Fitting a Minibinder to a Chromosome Segregation ATPase

A surface made of helices and loops, rich in small and polar residues, poses a hard chemical problem. A binder must find enough nonpolar area to bury while replacing the hydrogen bonds to water that it takes away. The target here was a chromosome segregation ATPase from Actinopolymorpha, possibly a single domain of it. No binding was measured, and every structure and effect described is a prediction.

The target sequence was: MKAATPTGKAAVCARALAVQNSVGVLTAQDYTKVRNSQQNIAQVQKNLQSLQAVAPPEWKEQIAALSRAVSQLGKAIENLQGQATTAKAWQALGSAAEGVGKSTDNLRQSLSSTCPDLREGLAH

The starting minibinder, 63 residues long, was: MSEALRRRMERRLEATAEELDRNGPIRYSDAAVFGIALRYMKKHEGVSEEDKQEFVRDWLARQ

Co-folded model of the target and the binder:
Amino acid sequence: MKAATPTGKAAVCARALAVQNSVGVLTAQDYTKVRNSQQNIAQVQKNLQSLQAVAPPEWKEQIAALSRAVSQLGKAIENLQGQATTAKAWQALGSAAEGVGKSTDNLRQSLSSTCPDLREGLAH
Amino acid sequence: MSEALRRRMERRLEATAEELDRNGPIRYSDAAVFGIALRYMKKHEGVSEEDKQEFVRDWLARQ
């Protein structure tokens, strides 16, 4: 009982904060630096897997949705390398980045009552 | 491009920036803002995609 209680809520909230911070790094970084983008994508996915392992069932779909949004951003970054002069490649990047931002905020809002210490916006 | 069209494009970019600032905790790089703004401007007929990209780039440089 006591180990599940402290580690359950505290683990969820700590791992949710790690997701939020790593997403902030990912969306703010220069996407023309492909190696850095791949590393930041991997870090977000690792943090999402860690959160998924401890999250109650009612949040698992939102975590999965964010993971898919992050994967779409990774694909858009890779496509930009081959099509940087096309408007469609830039529009796909913008759409994917916005999707990551919205999915992250949706997850934060769902967790706000459980994790009142989650940072709003710019990770302070 | 005409002055009226230029002003409509500027208003769209300003609205995009305000929406992003209000709607979440996430900061977006200039590249992401460029892509989002370009997506919202795709329906401005009579302006080439290259001119839209240049207009948005110049607008970002002024921010």

This design had no reliably modelled position on the target. Each mutant was made from the current lead, the best design up to that point, and compared with it.

The first mutant, with tyrosine in place of Phe34 and arginine in place of Gly35 in the binder's second helix, gave a predicted loss of affinity. It added a hydroxyl to one side chain and a long, charged group next door. Neither it nor the lead docked convincingly, so the loss could not be traced to a contact or to either substitution alone.

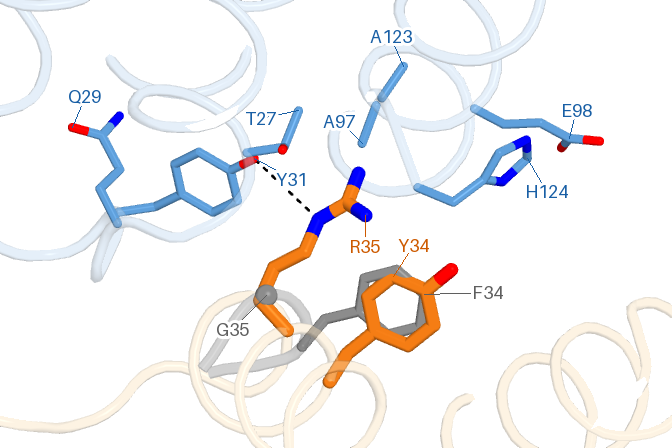
Tyr34 and Arg35 near target Thr27, Tyr31, Ala97 and Glu98, with the old binder overlaid on the new pose, old side chains gray, new ones orange and target residues blue. Dashes in these pictures mark polar contacts in a single prediction; only those that persist from model to model count as bonds in the text.

Introducing leucine in place of Ala32, in the same helix, decreased the predicted affinity. Leucine offers more nonpolar surface but needs room for it. With the placement uncertain before and after, the cause remained unknown.

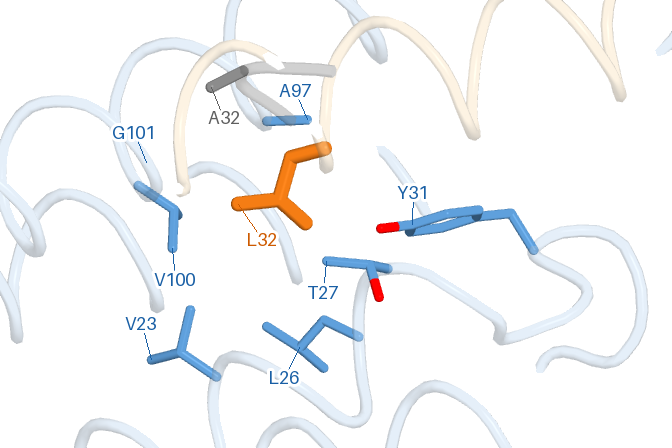
Leucine at binder position 32, overlaid on alanine, near target Val23, Leu26, Thr27 and Ala97.

Modelling suggested that tryptophan in place of Ser29, in the loop before the second helix, loosened binding. A small hydrogen-bonding group had become a bulky ring system, but there was no dependable interface against which to interpret the change.

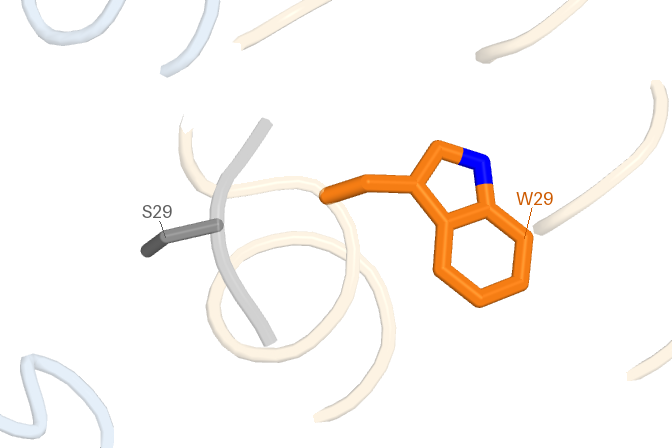
Tryptophan at binder position 29, overlaid on serine, with no target residue close enough to draw.

The mutant with lysine in place of Leu38, in the second helix, was expected to lose affinity. A charge now stood where there had been only hydrocarbon, and the binder still found no settled position.

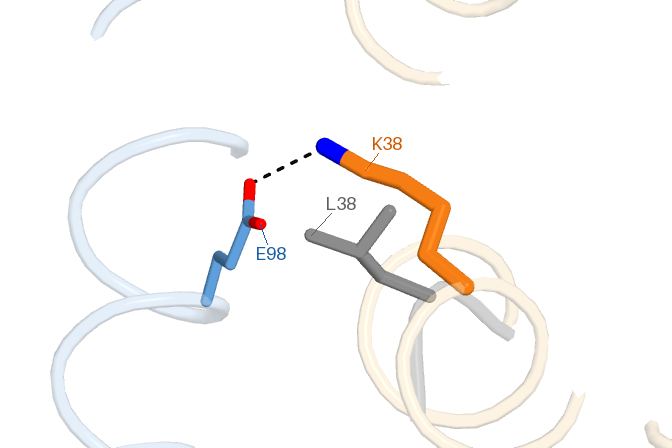
Lysine at binder position 38, overlaid on leucine, near target Glu98.

With proline in place of loop residue Arg27 and alanine in place of third-helix Arg62, predicted binding was weaker. The pair removed two positive charges and constrained the loop's backbone. Their effects could not be separated, and no trustworthy contacts emerged.

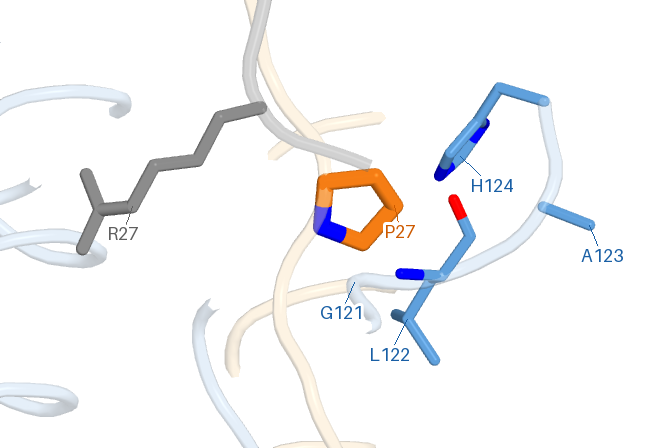
Proline at binder position 27, overlaid on arginine, near target Gly121, Leu122, Ala123 and His124.

Glutamine in place of Asn23 in the first helix, together with aspartate in place of Gln53 in the third, brought a computed loss of affinity. One amide grew longer and the other became a shorter acid. The docking stayed uncertain and offered no explanation.

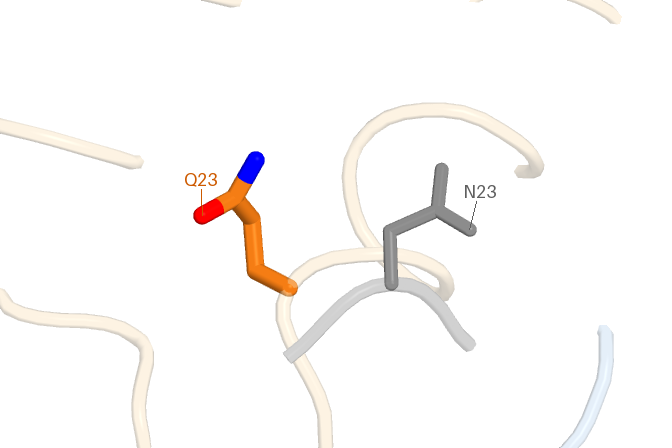
Glutamine at binder position 23, overlaid on asparagine, with no target residue in range.

Introducing aspartate in place of Tyr28, in the loop, lowered the predicted affinity. This exchanged a broad aromatic ring for a small carboxylate, which is costly to strip of water. Again the binder could not be placed reliably.

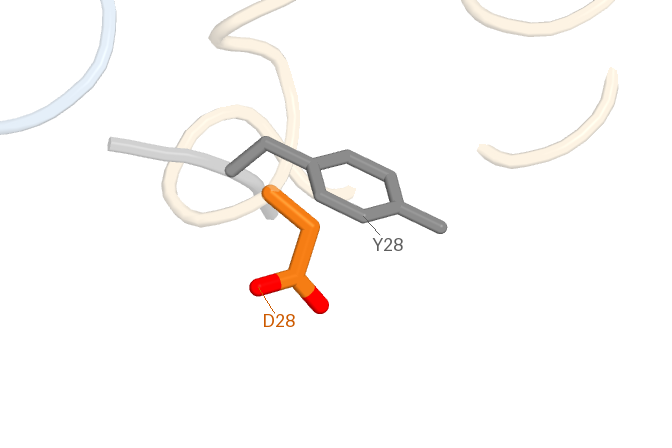
Aspartate at binder position 28, overlaid on tyrosine, with no target residue nearby.

The models suggested that asparagine in place of Tyr28 also loosened binding. Asparagine resembles aspartate but is neutral, so the missing ring was a more plausible common cause than charge, although no credible contacts were available to support this. The starting design remained the lead.

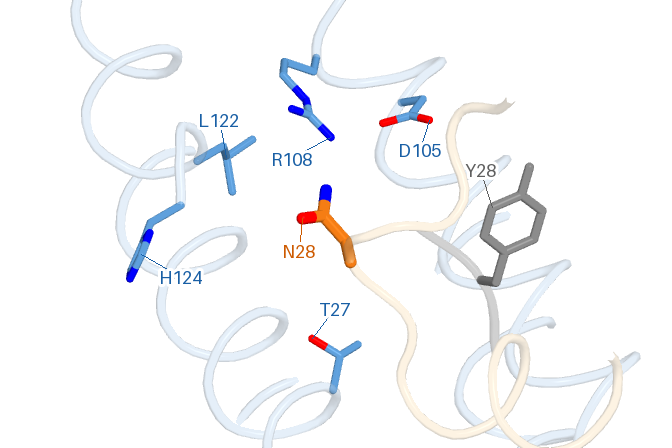
Asparagine at binder position 28, overlaid on tyrosine, near target Thr27, Asp105, Arg108 and Leu122.

The mutant with tyrosine in place of Leu38 was predicted to gain a great deal of affinity. Where the leucine design had no defined placement, this one docked with Tyr38 lying against target Ala87, Trp90 and Gln91. A broad, flat ring can cover a methyl group, the edge of an indole and the hydrocarbon part of glutamine together. That fit probably anchored the helix in a way that neither leucine nor lysine could. This mutant became the current lead.

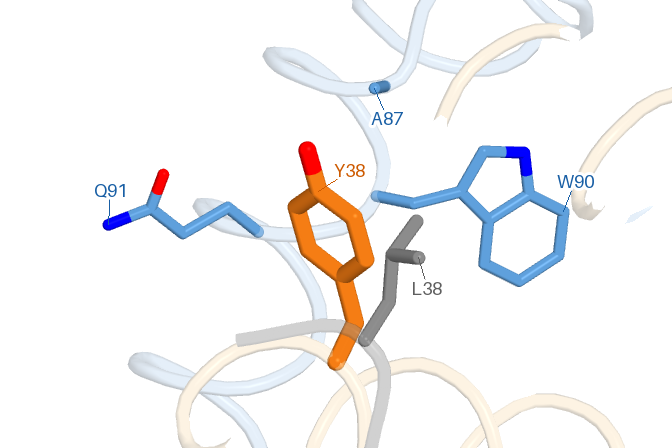
Tyrosine replacing leucine at binder position 38, beside target Ala87, Trp90 and Gln91.

With phenylalanine in place of Leu60, in the third helix, computed binding was weaker. Leucine had rested against target Thr85 and Trp90. Phenylalanine kept Trp90 but traded Thr85 for Thr32 and Ala84, while binder Gln53 lost touch with target Thr86. The larger ring may have shifted the helix, spoiling an existing fit as it made new contacts. Leucine was retained.

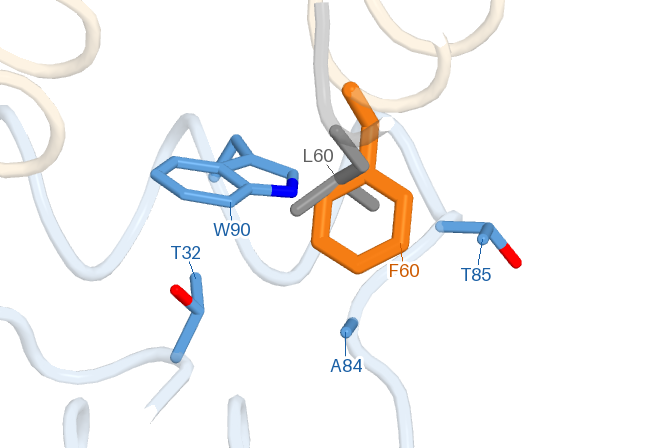
Phenylalanine replacing leucine at binder position 60, among target Thr32, Ala84, Thr85 and Trp90.

Valine in place of Ile26 and proline in place of Arg27, both in the loop, yielded a predicted gain in affinity. Isoleucine had touched target Gln20, Val23, Gly24, Thr27 and Thr104, whereas the shorter valine sat against Thr27, Gly101 and Thr104. Arginine had offered only a hydrogen bond from its backbone to target Thr27. Proline preserved this, formed a main-chain hydrogen bond with target Ala28, and nestled against Gly24, Ala28 and Leu122. Nearby, binder Pro25 gained contact with target Gly101 and Asp105, and binder Tyr28 gained a hydrogen bond to the backbone of target Ala97.

A compact, stiffer loop presumably lay closer to this glycine-bearing surface. Neither substitution could take sole credit, and Pro27 had earlier been part of a losing pair in a design without Tyr38. Both were carried forward in the new lead.

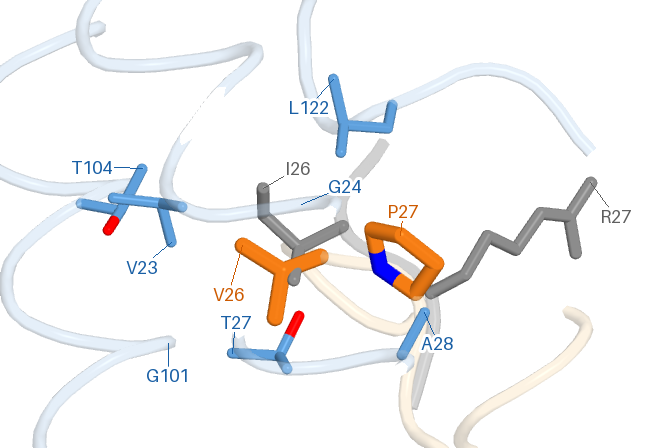
Valine and proline replacing isoleucine and arginine at binder positions 26 and 27, near target Gly24, Thr27, Ala28, Gly101, Thr104 and Leu122.

Introducing arginine in place of Glu49, in the third helix, sharply decreased the predicted affinity. Glutamate had only grazed target Ala87, yet the mutant no longer docked reliably. So slight a contact did not explain the loss. Reversing the charge might have disturbed the binder's own helix or its longer-range electrostatics. Glu49 stayed.

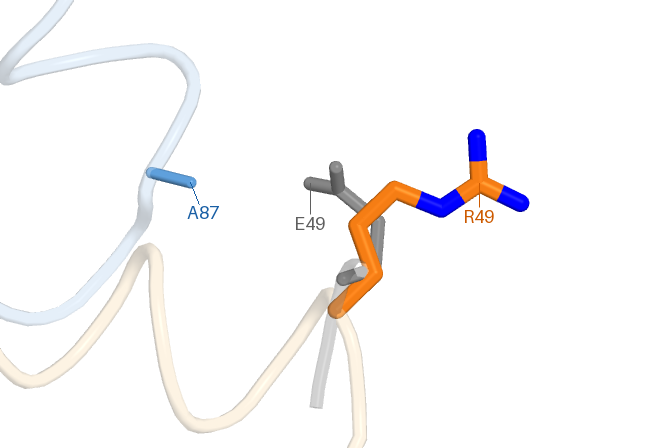
Arginine replacing glutamate at binder position 49, superimposed on the lead's pose near target Ala87.

The modelled complex suggested that proline in place of Glu3 and glutamine in place of Ala31 left binding about the same. Position 3, in the first helix, had no persistent target contact either way. In the second helix, Gln31 kept alanine's contact with target Trp90 and added a hydrogen bond to target Asp30, while binder Ala32 reached target Tyr31. However, binder Ile36 lost target Ala97, and Tyr38 lost Trp90. These gains and losses may have cancelled, and the lead was unchanged.

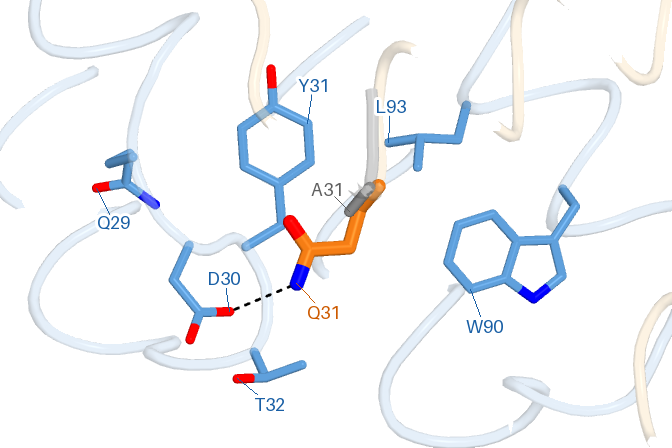
Glutamine replacing alanine at binder position 31, near target Asp30, Tyr31 and Trp90.

The mutant with isoleucine in place of Val47, in the loop between the second and third helices, was expected to gain affinity. Neither residue maintained contact with the target, so the interface did not account for the gain. The extra carbon may have improved packing within the binder. This mutant became the current lead.

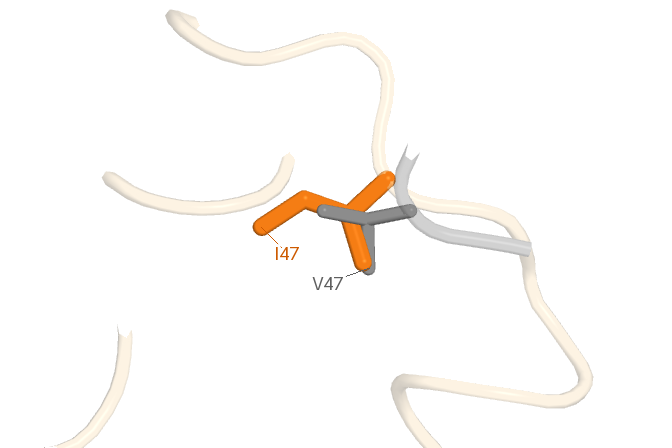
Isoleucine replacing valine at binder position 47, with no target residue close enough to show.

With glutamate in place of Ala31 and leucine in place of Tyr38, predicted binding was much weaker. Both original residues had touched target Trp90, with tyrosine also covering Ala87 and Gln91, and the mutant had no dependable placement. Restoring leucine undid the earlier large gain and might have been enough to cause the loss. An acid beside the indole could also have been unfavorable, but it was not tested alone. Neither substitution was kept.

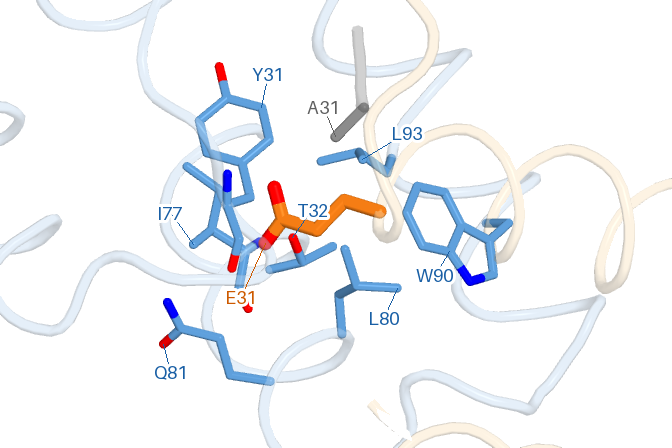
Glutamate replacing alanine at binder position 31, superimposed on the lead's pose near target Tyr31, Trp90 and Leu93.

Serine in place of Ala31 gave roughly the same predicted affinity as the lead. Serine retained the contact with target Trp90, touched target Tyr31 and hydrogen-bonded to its backbone. Binder Ser29, Ala32 and Trp59 gained contacts with target Gln29, Tyr31 and Thr32, respectively, but binder Tyr38 lost Trp90 and Gln53 lost Ala87. As with glutamine, a new hydrogen bond seemed to rearrange the interface without improving it. Alanine stayed.

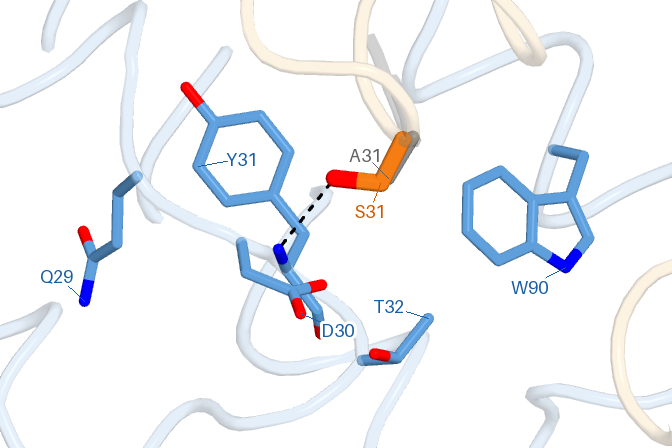
Serine replacing alanine at binder position 31, near target Tyr31, Thr32 and Trp90.

Introducing leucine in place of Tyr28 greatly decreased the predicted affinity. Tyrosine had lain against target Thr27 and Ala97, with its hydroxyl bonded to the Ala97 backbone. With leucine, the binder lost its defined position. Aspartate and asparagine had also fared worse here, in the starting design, so the site probably needed a ring's reach and a polar tip together.

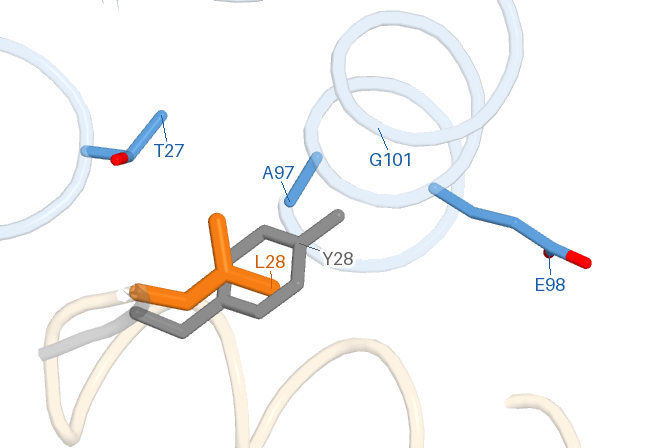
Leucine replacing tyrosine at binder position 28, near target Thr27, Ala97, Glu98 and Gly101.

The best design overall therefore carried Val26, Pro27, Tyr38 and Ile47. It was predicted to bind far better than the start, through a confidently modelled interface.

Its sequence was: MSEALRRRMERRLEATAEELDRNGPVPYSDAAVFGIAYRYMKKHEGISEEDKQEFVRDWLARQ

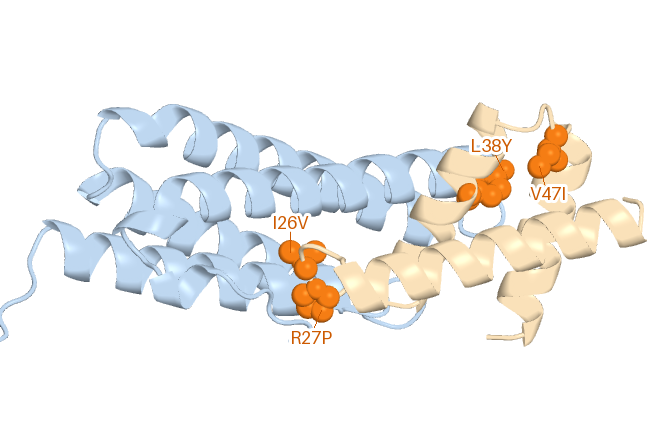
The final complex, with the target pale blue, the binder pale orange and the side chains that differ from the start as orange spheres.

The predictions favored a binder that gripped two neighboring regions. Around target Trp90, they favored tyrosine at binder position 38, also covering Ala87 and Gln91. Binder Ala31, Phe34, Val56 and Trp59 supplied further nonpolar contact with that tryptophan, and Leu60 lay against target Ala84 and Thr85. Position 31 tolerated neutral polar side chains without benefit.

Around target Thr27 and Gly101, they favored a compact loop, with Val26 and Pro27 as a pair and tyrosine at position 28 reaching target Ala97. Backbone hydrogen bonds from binder Pro25 to target Arg108, and from Pro27 and Ser29 to target Thr27, held the loop against the surface. Between the regions, binder Ile36 covered target Gly94, Ala97 and Glu98, while Arg39 formed a salt bridge and Tyr40 a hydrogen bond with Glu98, though these three binder positions were never varied. Away from the interface, isoleucine was preferred to valine at position 47.

The predictions argued most strongly against giving up either Tyr28 or Tyr38 for leucine and against arginine at position 49. They also disfavored phenylalanine at position 60 and, on less certain evidence from the undocked starting design, bulkier side chains at positions 29 and 32.